Biochemist: The target is an HTH hxlR-type domain-containing protein: MSAMPAPRIGDAYNPNCPTRHILDRIGDKWAVLVLLSLKDGPVRFNLLRRRIGAISQKMLSQTLKSLERDGLVSRAAFATVPVTVEYRLTPLAGGLIGILDQITGWAEAHVGDIMAARRAHDTGVEAIAA

The starting nanobody, numbered sequentially, is: QVQLVESGGGLVQPGGSLRLSCAASGSTDDLVAMGWYRQAPGKQRELVAHILTNGDTNYADSVKGRFTISRDNAKNTVYLQMNSLKPEDTAVYYCNEARLSDDDDYDDDNGLYDSWGQGTQVTVSS

In silico complex, binder last:
């Protein structure tokens, strides 16, 4: 092995690097769906829950707190009656949205093929023998 | 669990002043707003004033210019200075907190739930 290059702050192959936490967000379907649901502007909590669908309030709240901690989402509260809370993408998240759109677009375009492959694997011995 | 303890109510003549305070025990985690509501006999509970953690405030139209809400961030305590009191201000005044909720039991267009104090009586009478 040649000498290791000088360490970088962002190195996904260093197991102690914080970059892996950010990759964990991309691998979290709820985080991805929240980020994509916010791409067109601020959204209130219950509208987010309805747009994403099949997410519990607990899971949405935890996901939003995690994204807020990562600096990808911000919360704004307004002194209306009753109090209004909205969530929005931060500028940091702006560079990620196009990537996430492509990932989900690929998944949507290929879900039929993936499900067919799963069925073949689960039922077909001849698929394994090939 | 948060406990809200109100103080400062009492009997006062019209035109007089009172200062309500409410101390919250527990964490400030997930706190969004503190405020005051009131309920007169035979009426629905109504907002008097609230203050967000960023300092933004709102007041019921009936109290604007007479009441001032403020918050001591270090002590997690909210105050309501009530000046130029009128008989129609007579009510039980309840301290309130609004917090982010991760509990599915609340109606939550905003993902918030409210906690309430036990109330303090304010009576404005000659």
């Amino acid at each position: 092995m040649s000498a290791m290059p000088a360490p970088r702050i962002g190195d996904a192959y260093n197991p102690n690097c914080p970059t892996r936490h950010i990759l964990d967000r991309i691998g979290d379907k709820w985080a991805v769906l929240v980020l994509l649901s916010l791409k067109d502007g601020p959204v209130r909590f219950n509208l987010l829950r309805r747009r994403i669908g099949a997410i519990s309030q607990k899971m949405l709240s935890q996901t939003l707190k995690s994204l807020e901690r990562d600096g990808l989402v911000s919360r704004a509260a307004f002194a209306t009656v009753p109090v209004t809370v909205e969530y929005r993408l931060t500028p940091l998240a702006g560079g990620l949205i196009g990537i996430l759109d492509q990932i989900t677009g690929w998944a949507e375009a290929h879900v039929g093929d993936i499900m067919a492959a799963r069925r073949a694997h689960d039922t077909g011995v001849e698929a394994i023998a090939a | 669990q948060v406990q809200l303890v109100e103080s400062g109510g009492g009997l006062v003549q019209p035109g007089g002043s009172l200062r309500l305070s409410c101390a919250a025990s527990g964490s400030t985690d997930d706190l969004v707003a503190m405020g005051w509501y009131r309920q007169a006999p035979g009426k629905q509970r109504e907002l008097v004033a609230h203050i967000l953690t960023n300092g933004d405030t709102n007041y019921a139209d009936s109290v604007k210019g007479r009441f001032t809400i403020s918050r001591d961030n270090a002590k997690n305590t909210v105050y309501l200075q009530m000046n130029s009191l009128k008989p129609e201000d007579t009510a039980v005044y309840y301290c309130n907190e609004a917090r982010l909720s991760d509990d599915d039991d609340y109606d939550d267009d905003n993902g918030l739930y409210d906690s309430w104090g036990q109330g303090t009586q304010v009576t404005v009478s000659s």

Structural biologist: All structures and binding effects here are computed, not measured.

Biochemist: What does Asp108Glu + Gly111Ala do in CDR3?

Structural biologist: Asp108's backbone hydrogen-bonds to target Asn46, while Gly111 grazes target Phe45 and Gln57. The pair is predicted to weaken binding sharply. No reliable pose emerges, so the cause is unclear.

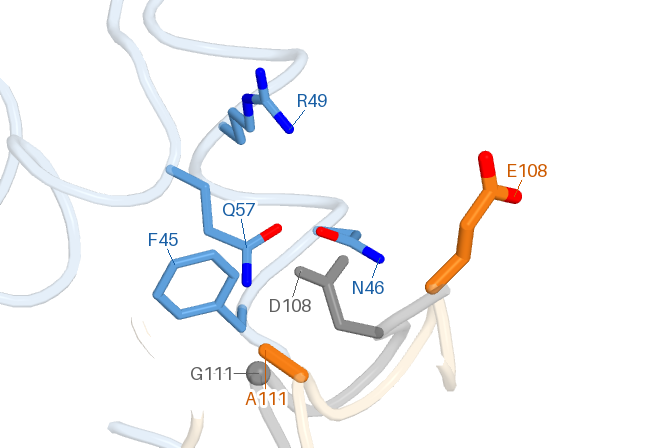
Asp108Glu + Gly111Ala near target Phe45, Asn46 and Gln57, with old side chains gray, new ones orange and target residues blue. Throughout, dashed lines are the polar contacts of just the one model drawn; the text goes by what most predictions agree on, which may be fewer bonds.

Biochemist: And Leu52Val + Asp109Glu?

Structural biologist: Leu52, in CDR2, rests on target Ala77, Phe78, Ala79 and Val83; Asp109 makes backbone bonds with target Phe45 and Asn46. Predicted binding strengthens, making this the working design. Val52 keeps the two alanines, and the longer Glu109 reaches target Arg50. That salt bridge may help, though neither swap is isolated.

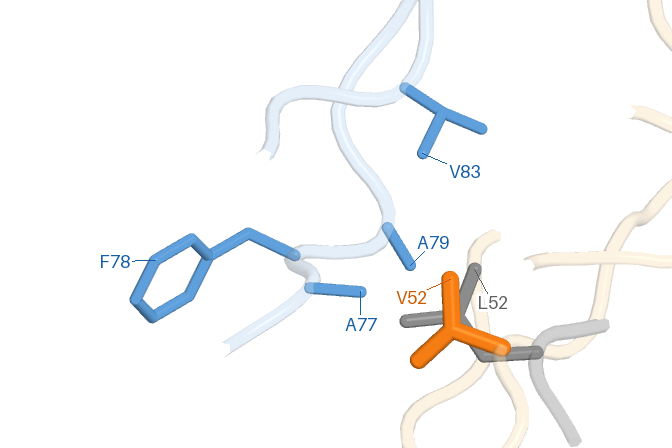
Leu52Val beside target Ala77, Phe78, Ala79 and Val83.

Biochemist: What about Asp56Ala + Tyr106Val?

Structural biologist: Asp56 brushes target Ala79, and Tyr106's backbone bonds to target Gln57. Predicted binding holds steady, so the working design stays. Both contacts survive, suggesting neither needs the original side chain.

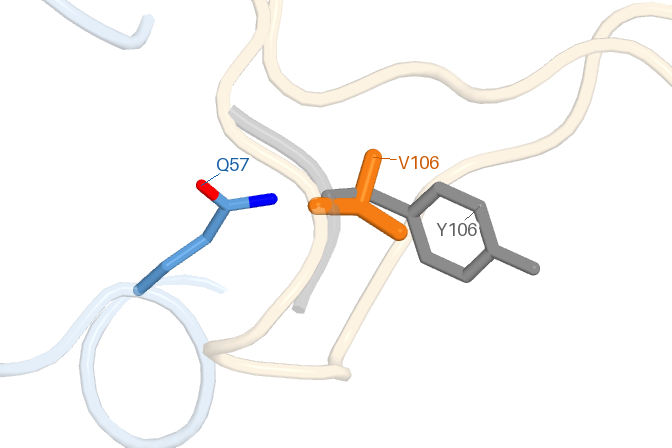
Tyr106Val beside target Gln57.

Biochemist: Next, Asp30Tyr + Val52Phe + Asp104Asn + Glu109Gln?

Structural biologist: Asp30, in CDR1, and Glu109 pair with target Lys65 and Arg50. Val52 meets target Ala77 and Ala79; Asp104 bonds to the backbone of target Gln57 and Lys58. These swaps are predicted to weaken binding greatly, leaving no credible pose. Losing three negative charges or crowding position 52 could explain it.

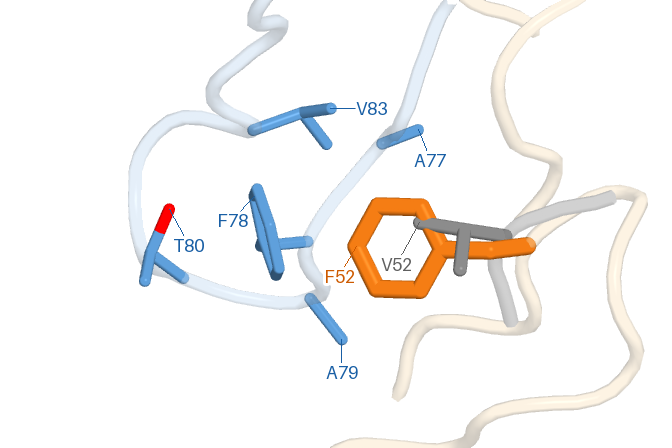
Val52Phe laid onto the earlier pose, near target Ala77 through Thr80 and Val83.

Biochemist: How does Asn54Asp + Asp56Ala + Asn110Asp fare?

Structural biologist: Asn54 and Asp56 skim target Ala77 and Ala79, and Asn110 bonds to the backbone of target Val83 and Val85. Predicted binding is essentially unchanged. Asp110 trades those bonds for a salt bridge to target Arg44, perhaps an even exchange.

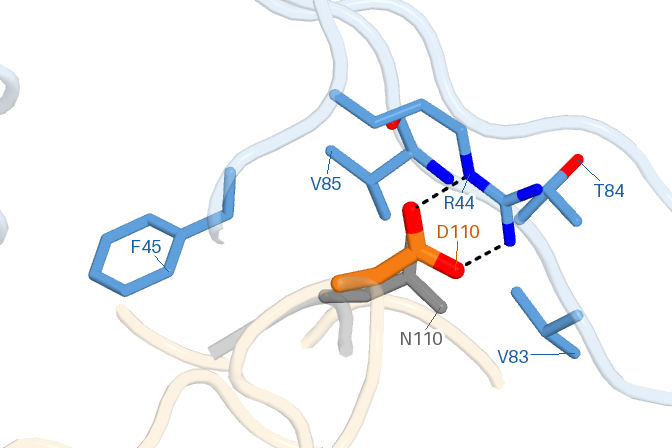
Asn110Asp among target Arg44, Val83, Thr84 and Val85.

Biochemist: And Asp56Ser + Tyr106Asp + Asn110Asp + Tyr113Lys?

Structural biologist: The first three start from the contacts just described; Tyr113 has no lasting target partner. Again, predicted binding hardly moves. Asp110 finds target Arg44, Asp106 loses the bond to target Gln57, and Ser56 and Lys113 contribute little contact.

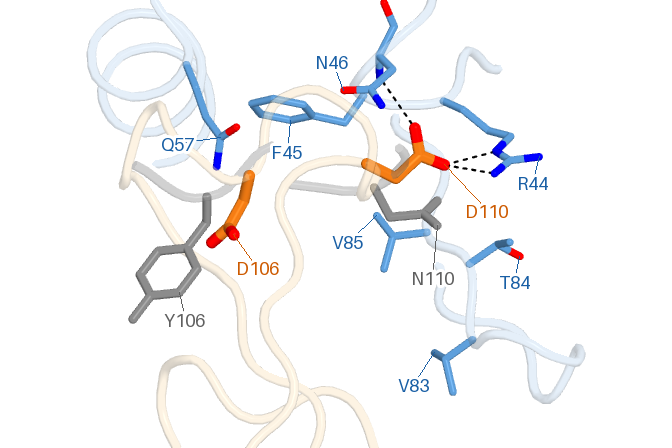
Asn110Asp + Tyr106Asp near target Arg44, Asn46 and Gln57.

Biochemist: What happens with Asp107His + Glu109Tyr?

Structural biologist: These acids pair with target Arg49 and Arg50, respectively. Replacing them is predicted to weaken binding. His107 leans on target Gln57 and Tyr109 keeps a backbone bond to target Asn46, but both salt bridges vanish, the likely cost.

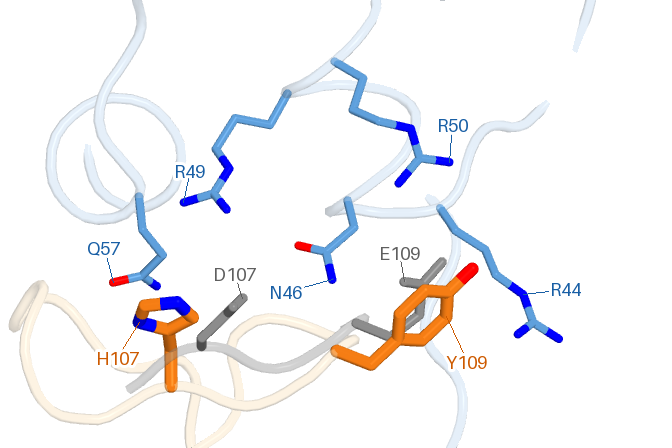
Asp107His + Glu109Tyr near target Arg49, Arg50 and Gln57.

Biochemist: Then Asn58Phe + Tyr106Val + Asn110Asp?

Structural biologist: Asn58, in CDR2, bonds to target Ala79's backbone; Tyr106 and Asn110 hold target Gln57 and the strand around Thr84. Predicted binding stays level. Phe58 covers target Ala79 and Val81, and Asp110 pairs with target Arg44, but lost hydrogen bonds to Ala79 may offset that.

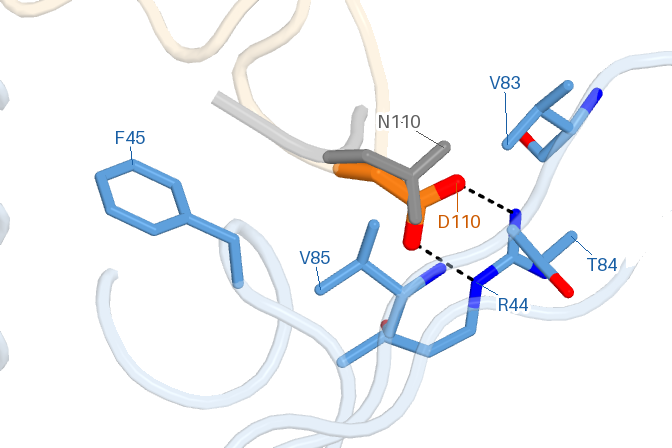
Asn110Asp beside target Arg44, Thr84 and Val85.

Biochemist: What of Asp56Glu + Asn58Gln + Gly111Tyr?

Structural biologist: Asp56 and Asn58 sit by target Ala79, and Gly111 lies lightly against target Phe45. The set is predicted to weaken binding. Glu56 takes over Asn58's bond to Ala79, and Tyr111 presses on target Phe45 and Val85. Other CDR3 contacts slip, so the ring may displace the loop.

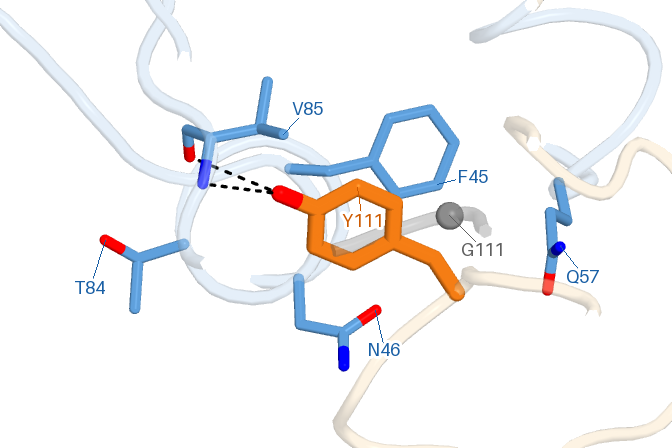
Gly111Tyr beside target Phe45 and Val85.

Biochemist: And Asp29Gly + Asp103Glu + Tyr106Asn + Asp107Tyr?

Structural biologist: Asp29 and Asp103 graze target Arg75 and Gln57, Tyr106 bonds to Gln57, and Asp107 pairs with target Arg49. Predicted binding is about the same. Gly29 and Asn106 lose contact, Glu103's backbone picks up Gln57, and Tyr107 hydrogen-bonds to Arg49. The charge at 107 therefore looks dispensable, casting suspicion on the earlier Glu109Tyr.

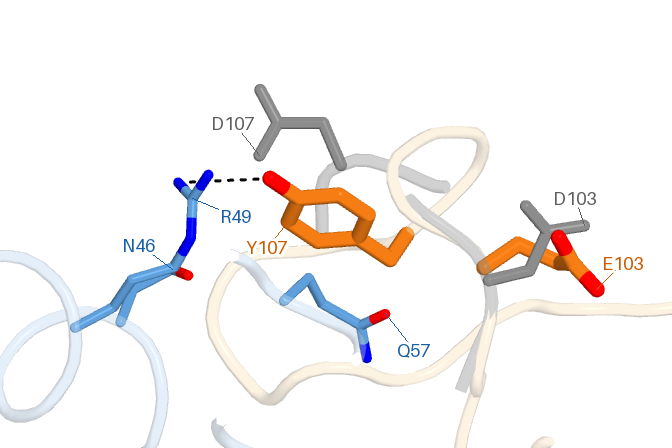
Asp107Tyr + Asp103Glu near target Arg49 and Gln57.

Biochemist: How about Asp56Ala + Gly111Asn?

Structural biologist: Both residues sit at the fringe of contact, by target Ala79 and Phe45. Together the swaps are predicted to weaken binding markedly. The pose shifts, Asn111 bonds to target Tyr87, and Asp30 loses target Lys65. Since Ala56 is tolerated earlier, Asn111 is the suspect in this background.

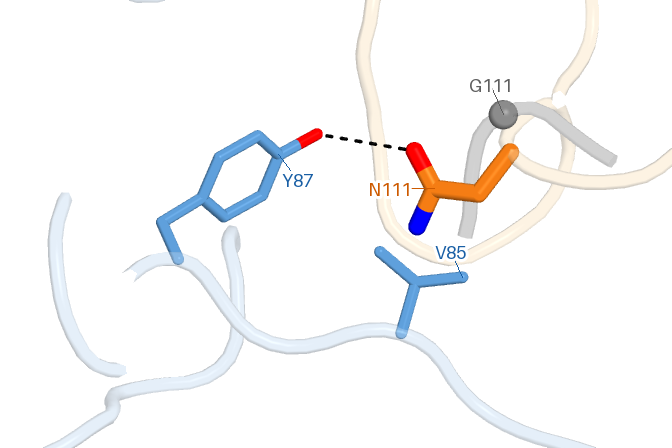
Gly111Asn near target Val85 and Tyr87, with the old binder laid onto the new pose.

Biochemist: What does His50Trp + Asp108Trp give?

Structural biologist: His50, in CDR2, bonds to the backbone of target Ala79 and Thr80; Asp108 now only skims target Phe45, Asn46 and Gln57. Predicted binding weakens severely, with no trustworthy pose. Either bulky ring might not fit.

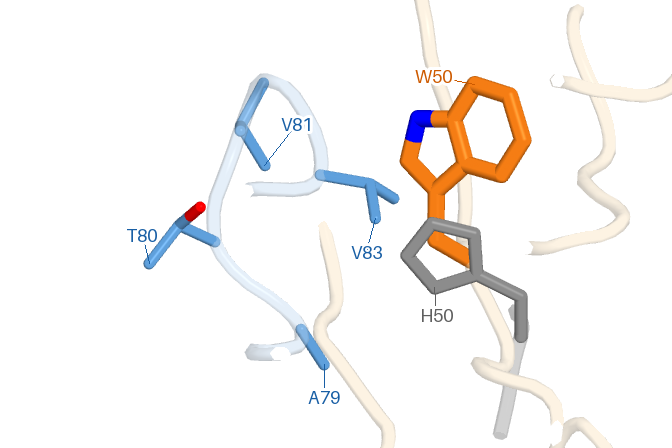
His50Trp near target Ala79, Thr80, Val81 and Val83.

Biochemist: And Asp108Phe + Gly111Ser + Leu112Asn?

Structural biologist: Asp108 and Gly111 lie near target Phe45, and Leu112 covers target Val83 and Val85. This too is predicted to weaken binding greatly, and the pose is unresolved. Polar asparagine may suit those valines poorly, though every design replacing Asp108 fares this way.

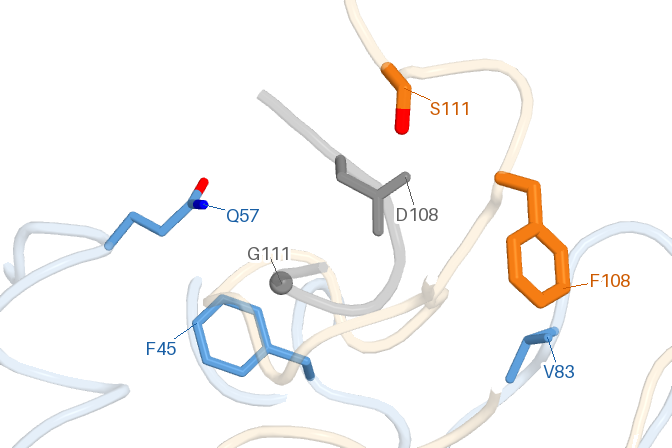
Asp108Phe + Gly111Ser laid onto the earlier pose, near target Phe45, Gln57 and Val83.

Biochemist: What about Asn54Asp + Ala98Leu + Tyr106Val + Asn110Asp?

Structural biologist: Ala98, in CDR3, has no steady partner; the others meet target Ala77, Gln57 and the strand around Thr84. The combination is predicted to strengthen binding and becomes the working design. Leu98 reaches target Val83 and Asp110 pairs with target Arg44, although the bridges to target Arg49 and Arg50 drop out. The other three swaps appear in neutral designs, so Leu98's hydrophobic contact is the likeliest contributor, without being isolated.

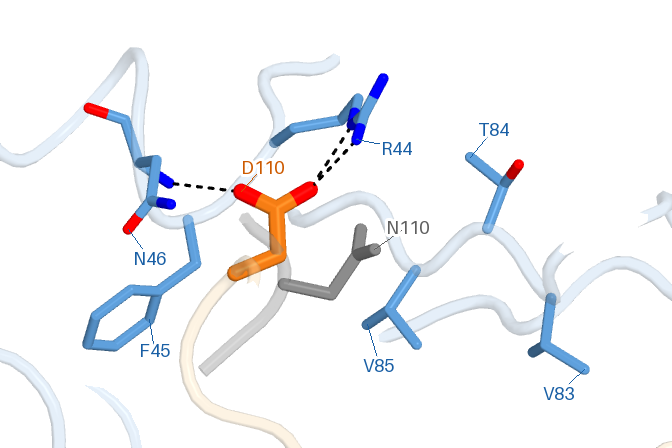
Asn110Asp beside target Arg44, Phe45 and Asn46.

Biochemist: And Asp56Ala + Asn58Phe + Gly111Asn?

Structural biologist: Asp56 and Asn58 now both bond to target Ala79's backbone, while Gly111 grazes target Phe45. These swaps are predicted to strengthen binding and are kept. Phe58 lies across target Ala79 and Val81, Asn111 rests on Phe45, and CDR3 regains backbone bonds to target Asn46 and Gln57. Two of these swaps earlier upset the pose, so context evidently matters, though the contacts don't show why.

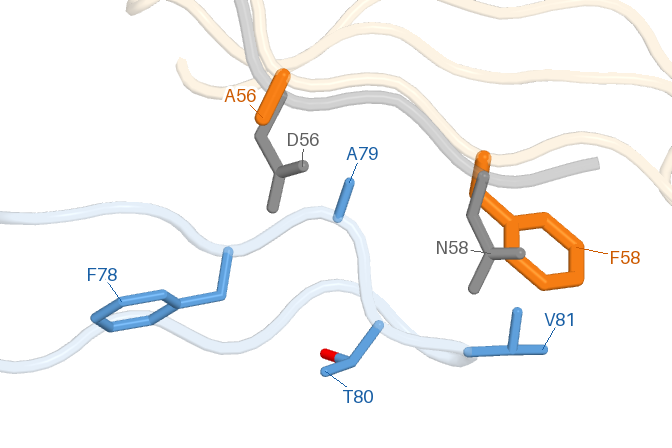
Asn58Phe + Asp56Ala near target Ala79 and Val81.

Biochemist: Which design is best overall?

Structural biologist: This last one, predicted to bind far more strongly than the start: QVQLVESGGGLVQPGGSLRLSCAASGSTDDLVAMGWYRQAPGKQRELVAHIVTDGATFYADSVKGRFTISRDNAKNTVYLQMNSLKPEDTAVYYCNELRLSDDDDVDDEDNLYDSWGQGTQVTVSS

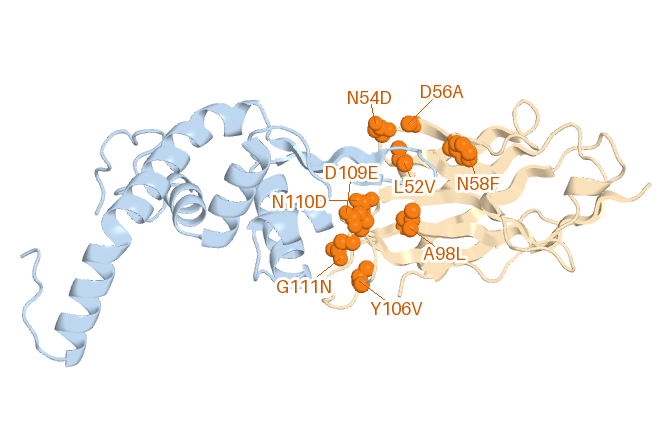
The final complex, target pale blue and binder pale orange, with side chains changed from the start as orange spheres.

Biochemist: So what does this target want?

Structural biologist: The predictions favor hydrophobic cover on target Ala77 through Val85, supplied by binder Val52, Phe58, Leu98 and Leu112, with His50 bonding to that stretch's backbone. They favor acids facing the target's basic residues: Asp30 and Asp102 for Lys65, Glu109 for Arg50, and Asp110 for Arg44. CDR3 also holds target Asn46 and Gln57 through backbone bonds, and binder positions 56 and 106 accept varied side chains.

They disfavor replacing Asp108, neutralizing Glu109, making 112 polar, or putting larger aromatic rings at 50, 52 or 111, though each warning comes from combined swaps. Asn111 suits the predicted interface only in the final combination.